User: How can a binder cover a site where nonpolar side chains and exposed backbone lie among charges of both signs? The target is the FDX-ACB domain of the phenylalanine--tRNA ligase beta subunit from Rickettsia typhi, and the binder is a nanobody.

Target: SDFQANFRDYSFIVNQDHRVGEIISYINNFNKNLVKSVMLFDIYSGDKLPEGKKSISIKIELQADDRTLSETDLNAFSQDLVESISQKFQGTLR

Starting nanobody: QVQLVESGGGLVQPGGSLRLSCAASGFNFSKYLMNWVRQPPGKGLEWVSDISSNGKDTTYVDSVEGRFTIIRDNDKKMVYLQMTSLKTEDTAVYYCAKDVIDDDPGRPFHEGQGTQVTVSS

Co-folded model of the target and the binder:
Amino acid sequence: SDFQANFRDYSFIVNQDHRVGEIISYINNFNKNLVKSVMLFDIYSGDKLPEGKKSISIKIELQADDRTLSETDLNAFSQDLVESISQKFQGTLR
Amino acid sequence: QVQLVESGGGLVQPGGSLRLSCAASGFNFSKYLMNWVRQPPGKGLEWVSDISSNGKDTTYVDSVEGRFTIIRDNDKKMVYLQMTSLKTEDTAVYYCAKDVIDDDPGRPFHEGQGTQVTVSS
């Protein structure tokens, strides 16, 4: 694509039993038109999180084939992603 | 102390095969799910594959499914990545990593130096 890519960072708190690969694969397929890559940069489980939880920190590369995404587009994507992770994995944004 | 040592990378032509190895020590290996991740030139880490602690359940990123196979040997504390039908986009440094399950203090997702795979004609 000739259009500029945008990057958004997210940290989700999920149950420790959910596999990292399961979450990453879900996000890669969440919106194939916009999600170009998902980069994992941290996993944390420690005393600042509820018992049995872990935090997964990712950077998502977003790009459309036909235009540069606006802030409104990026915010809508983020809202949809957060709701989807909540429904699928009972995850919350950190 | 957790140690993960990757090996088996190299230069290979498109369509070729490689088998990566990861030797684990310093933790109860058979208790943990294990991952392969990779870092292409100039990019961040991409998750590739995982395997459950007993070895029975595996998952793969779509781009490698059908070409890569993750295997573990709990007796030898080894995890492997058998790669076939390699493509230039598979060029990356490959790391194995244990999944964080318990109250570990914010340790890096991967611990080793990685092993370079270069797919070029």

Expert: It has to fit the nonpolar surface while compensating polar groups for the water they lose. All structures and binding effects here come from computation, not experiment. Numbering is sequential along each chain, with no antibody scheme.

At the start, binder Asp50 and Asp99 form salt bridges with target Arg19 and Lys54, respectively. Binder Trp47 rests on target Gly21 and Ile24 in a helix. Binder Phe109 covers target strand residues Leu40 and Ile43, and binder Leu45 pairs backbones with that leucine.

User: What does Pro108Ser do in the nanobody?

Expert: Predicted affinity rises, making this the running best. Neither residue keeps a contact with the target, but nearby binder Asp102 gains packing and a backbone hydrogen bond with target Gln16, while binder Gly106 pairs backbones with target Ser45. Removing proline's ring may let this binder loop settle more comfortably.

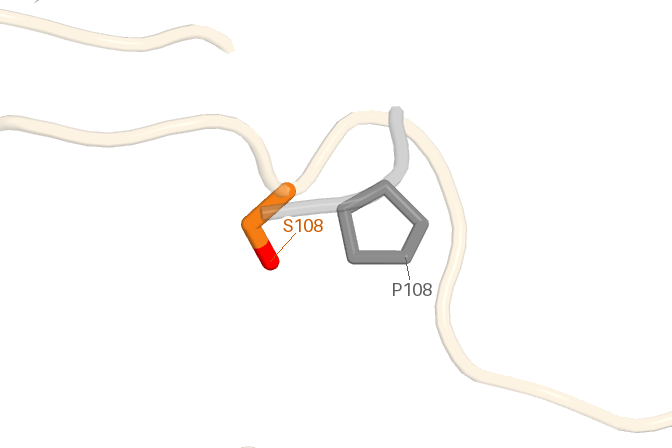
Pro108Ser, with the old side chain gray and the new one orange; target residues, blue in close-ups, are too distant to appear here. Each close-up shows one of several predicted models, with close polar atoms joined by dashes; the description keeps to bonds found in a majority of the models.

User: And Asp99Gly?

Expert: It scores far below the running best. Glycine has no carboxylate to pair with target Lys54, and it also loosens the backbone. Either could contribute, but the variant has no reliable modelled position on the target.

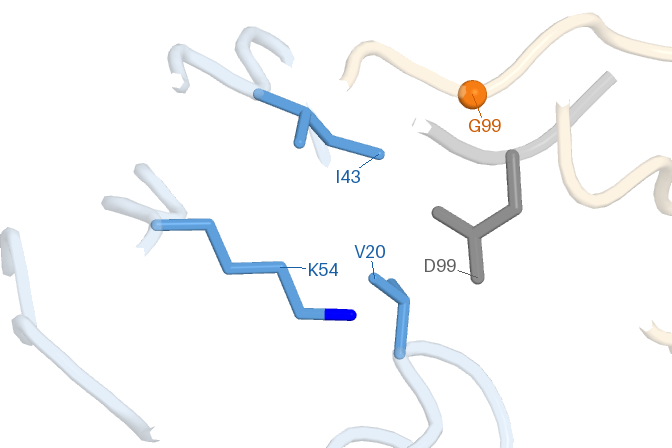
Asp99Gly with target Val20, Ile43 and Lys54.

User: What about Val100Ile?

Expert: Predicted affinity falls sharply, and the binding arrangement becomes uncertain. Valine only grazes target Ile43, Ser45 and Lys54, so its contacts hardly explain such a loss. There may be little room for an extra carbon.

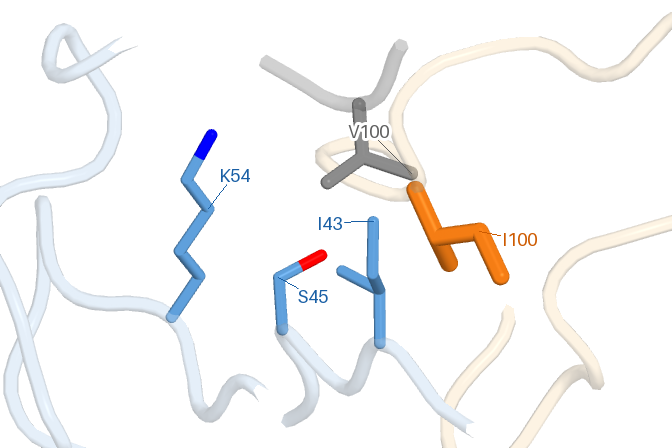
Val100Ile with target Ile43, Ser45 and Lys54.

User: How does Asn35Ile fare?

Expert: It scores above the running best and is kept alongside Ser108. Asparagine has no lasting target partner, whereas isoleucine meets target Val20 in the helix, plausibly burying nonpolar surface. Binder Thr59 also gains a hydrogen bond to target Arg19 and contact with Gly21, although binder Asp102 stops packing against target Gln16.

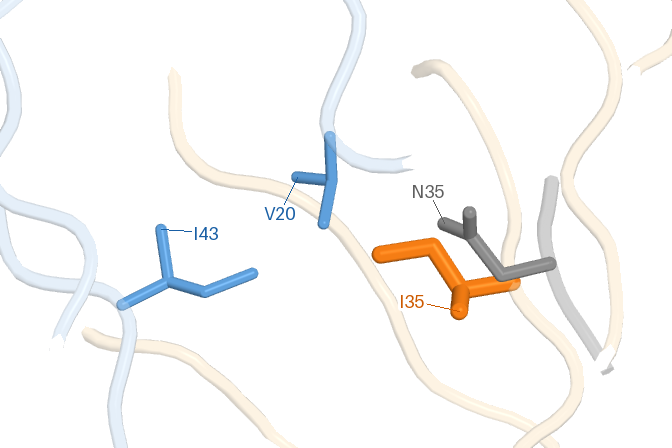
Asn35Ile with target Val20 and Ile43.

User: What happens with Asp50Thr/Asp57Ser?

Expert: Predicted affinity is far lower, and no dependable complex emerges. In the running best, binder Asp50 pairs with target Arg19 and hydrogen-bonds to the backbone of Gly21, while binder Asp57 only brushes that arginine. Losing the salt bridge is the likelier cause, but the substitutions come together and cannot be separated.

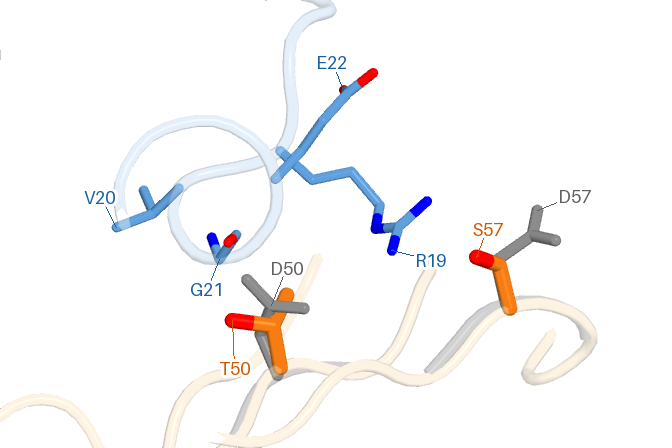
Asp50Thr/Asp57Ser with target Arg19, Val20, Gly21 and Glu22.

User: How about Asp99Phe?

Expert: This variant scores far below the running best and cannot be placed with confidence. Target Val20 and Ile43 offer nonpolar surface nearby, but a ring cannot replace the salt bridge to Lys54. Like glycine, phenylalanine lacks the negative charge, suggesting a shared cause.

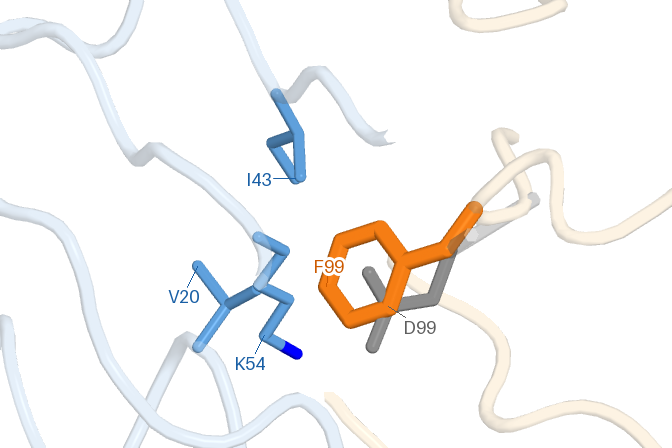
Asp99Phe with target Val20, Ile43 and Lys54.

User: And Asp50Arg?

Expert: Predicted affinity falls steeply, leaving no trustworthy arrangement to inspect. The carboxylate that engages target Arg19 and the Gly21 backbone gives way to a long, positive side chain. Repulsion from Arg19 may compound the loss of those bonds.

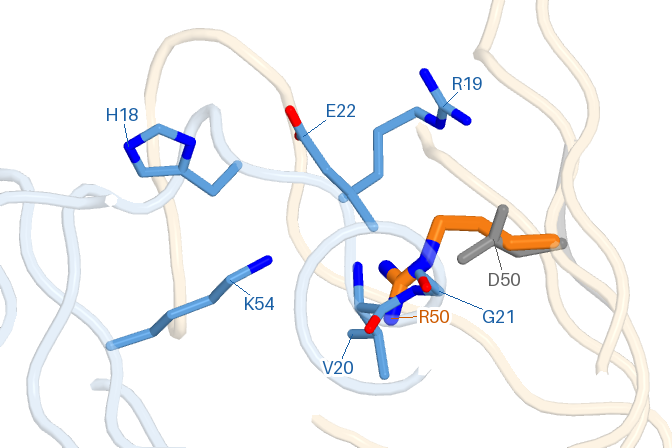
Asp50Arg with target residues including Arg19, Gly21 and Lys54.

User: What does Val100Asn do?

Expert: Predicted affinity is much lower, and the complex is poorly defined. In the current running best, valine sits against target Ile43, Ser45 and Lys54. Asparagine is similar in size but polar and differently shaped. Taken with the isoleucine result, this suggests a need for both compactness and nonpolar character.

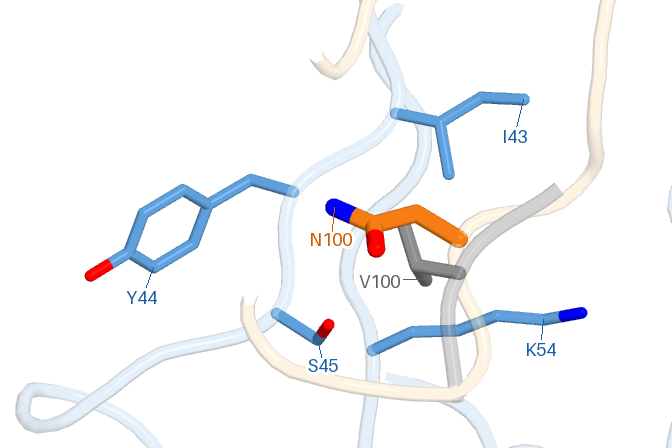
Val100Asn with target Ile43, Tyr44, Ser45 and Lys54.

User: Where does Ser108Ile rank?

Expert: It scores below the running best, so serine stays. Both residues merely skim target Ile43, and the contacts show no clear cause. Isoleucine may add greasy surface without burying enough of it.

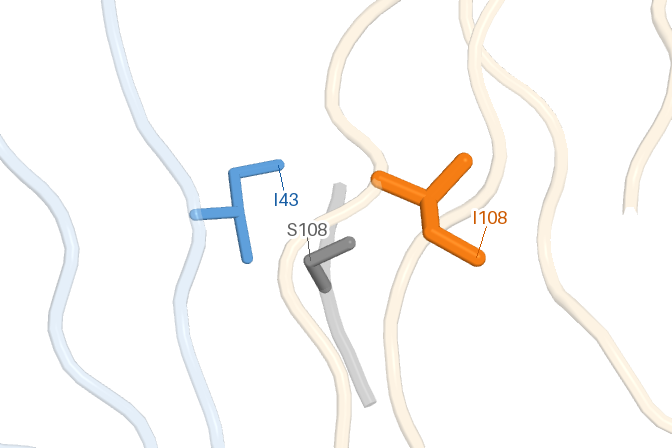
Ser108Ile with target Ile43.

User: What about Asp50Trp/Asp57Tyr?

Expert: Predicted affinity falls a long way, with no convincing placement on the target. Aromatic rings can stack against arginine, but here they apparently cannot replace binder Asp50's bonds to target Arg19 and Gly21. Crowding is also possible, and neither substitution can be blamed alone.

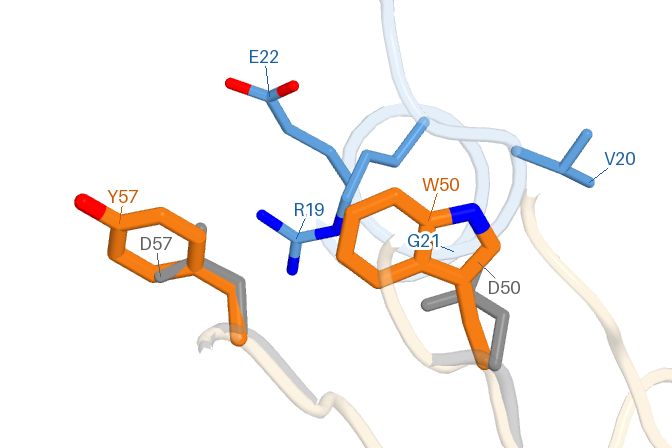
Asp50Trp/Asp57Tyr with target Arg19, Val20, Gly21 and Glu22.

User: How does Asp99Lys compare?

Expert: It scores far below the running best, and its binding geometry is unresolved. The substitution replaces target Lys54's salt-bridge partner with a like charge. Tiny, aromatic and positive replacements all do badly here, which points to the carboxylate as the important feature.

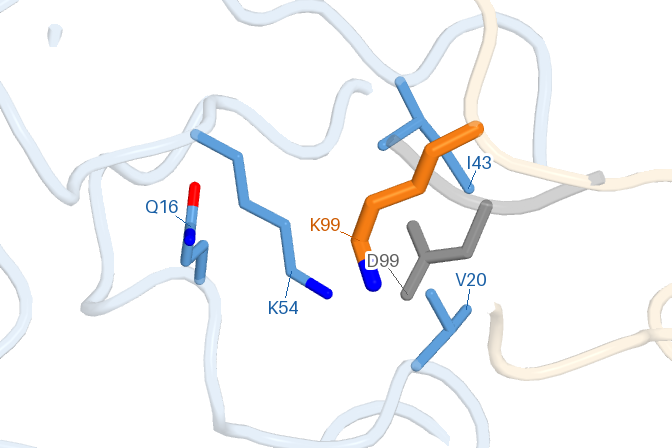
Asp99Lys with target Gln16, Val20, Ile43 and Lys54.

User: And Ile101Asn?

Expert: Predicted affinity is higher, and Asn101 joins Ile35 and Ser108 in the running best. Isoleucine makes only glancing contact with target loop residues Gln16 and Ser45, whereas asparagine hydrogen-bonds to Ser45 through its own backbone. The side chain's role is therefore probably indirect: a polar residue may suit these polar surroundings better.

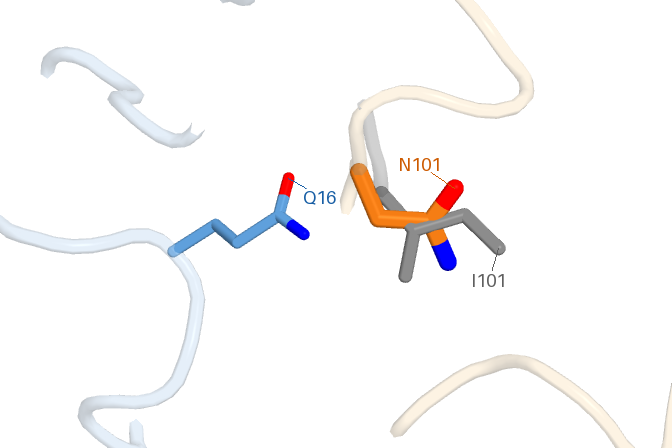
Ile101Asn with target Gln16.

User: What does Asn101Ser change?

Expert: Predicted affinity is about the same, and asparagine is retained. Serine loses the backbone hydrogen bond and only lightly contacts target Gln16 and Ser45, while binder Asp102 gains a hydrogen bond to Gln16. That may compensate, or polarity at position 101 may matter more than any particular bond.

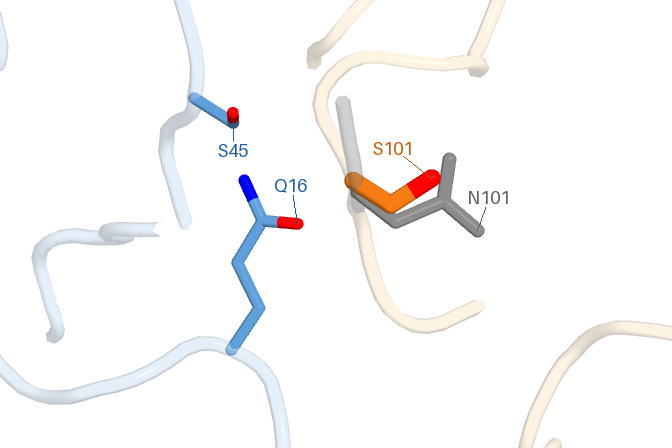
Asn101Ser with target Gln16 and Ser45.

User: What happens with Gly106Thr?

Expert: Predicted affinity falls, so the substitution is dropped. Glycine's backbone hydrogen-bonds to that of target Ser45, while threonine holds no persistent contact. Glycine can adopt backbone angles that are difficult for a branched residue, and the loop may rely on that freedom.

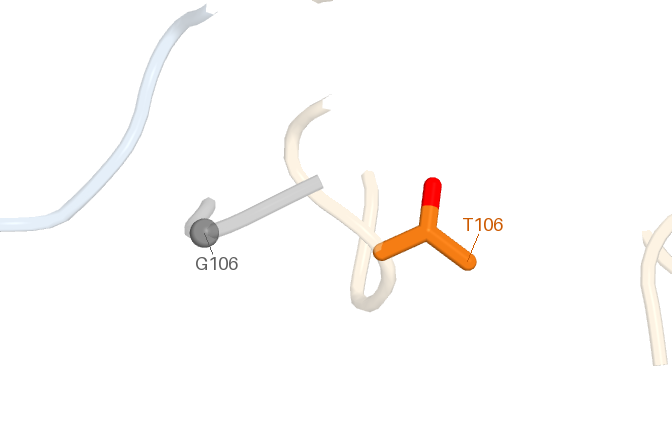
Gly106Thr, with no target residue near enough to be drawn.

User: How about Thr59Ala?

Expert: It scores roughly level with the running best, which keeps threonine. Alanine gives up the hydrogen bond to target Arg19 and the contact with Gly21, retaining just a faint touch on the arginine. Those interactions seem to add little overall, perhaps because the hydrogen bond only replaces one with water.

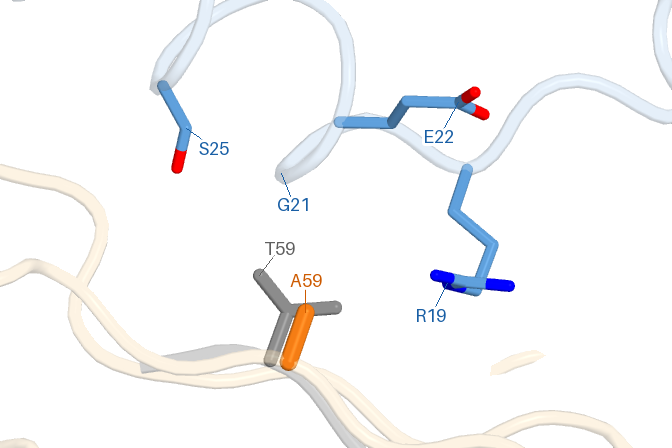
Thr59Ala with target Arg19, Gly21, Glu22 and Ser25.

User: And Leu33Ile/Ser108Glu?

Expert: Predicted affinity rises, and both substitutions are carried forward. Binder Ile33 lies against target Arg19, as leucine does, and binder Asp50 now adds packing against that arginine. Glu108 loses serine's marginal contact with target Ile43 and finds no stable partner. The fit around Arg19 may improve, or glutamate may suit an exposed loop position, but neither substitution can take the credit alone.

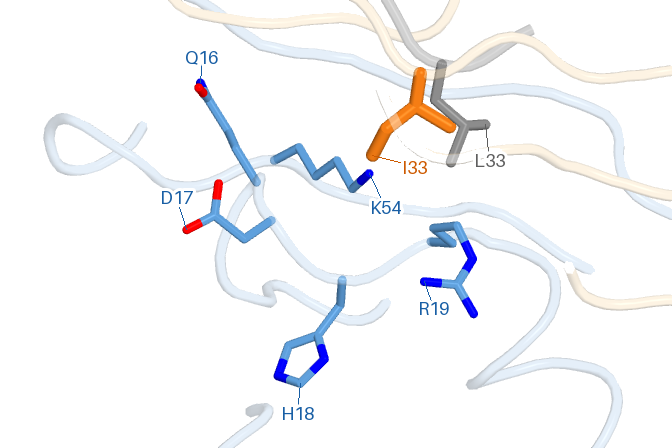
Leu33Ile with target Gln16, Asp17, His18, Arg19 and Lys54.

User: Which design ranks highest overall?

Expert: The one carrying Leu33Ile/Asn35Ile/Ile101Asn/Pro108Glu relative to the start. Its predicted affinity is far higher than the starting nanobody's, and its interface is modelled with confidence.

Its sequence: QVQLVESGGGLVQPGGSLRLSCAASGFNFSKYIMIWVRQPPGKGLEWVSDISSNGKDTTYVDSVEGRFTIIRDNDKKMVYLQMTSLKTEDTAVYYCAKDVNDDDPGREFHEGQGTQVTVSS

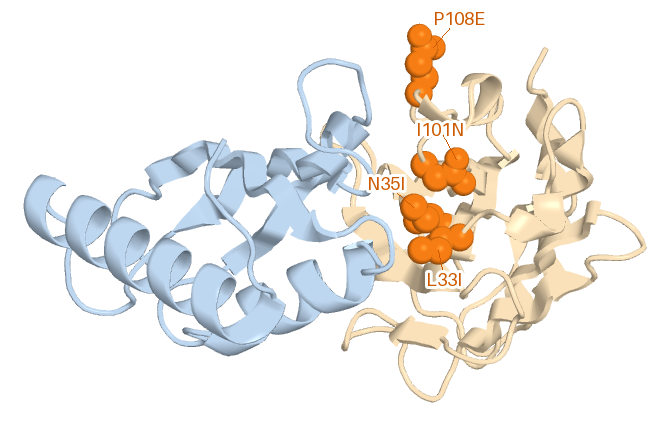
The final complex, with the target pale blue, the binder pale orange and side chains that differ from the start as orange spheres.

User: What does this target want from a binder?

Expert: The predictions favor aspartates at binder positions 50 and 99, facing target Arg19 and Lys54, combined with closely fitted nonpolar side chains. These include binder Ile35 against target Val20, binder Ile33 along target Arg19, and binder Val100 against target Ile43, Ser45 and Lys54. Binder Leu45, Trp47 and Phe109 supply backbone pairing and aromatic packing, though no variant tests them.

In the binder's long loop, the predictions favor asparagine or serine at 101, glycine at 106 and a polar residue at 108. In the final model it is binder Arg107 that pairs backbones with target Ser45, and it also forms a salt bridge with target Asp47. Binder Asp102 hydrogen-bonds to target Gln16, Ser45 and the Gly52 backbone, despite the like charge of Glu51 nearby. Outside that loop, binder position 59 accepts threonine or alanine.

The predictions argue against removing or reversing the charge at binder position 50 or 99, making 100 larger or polar, putting threonine at 106, and placing proline or isoleucine at 108.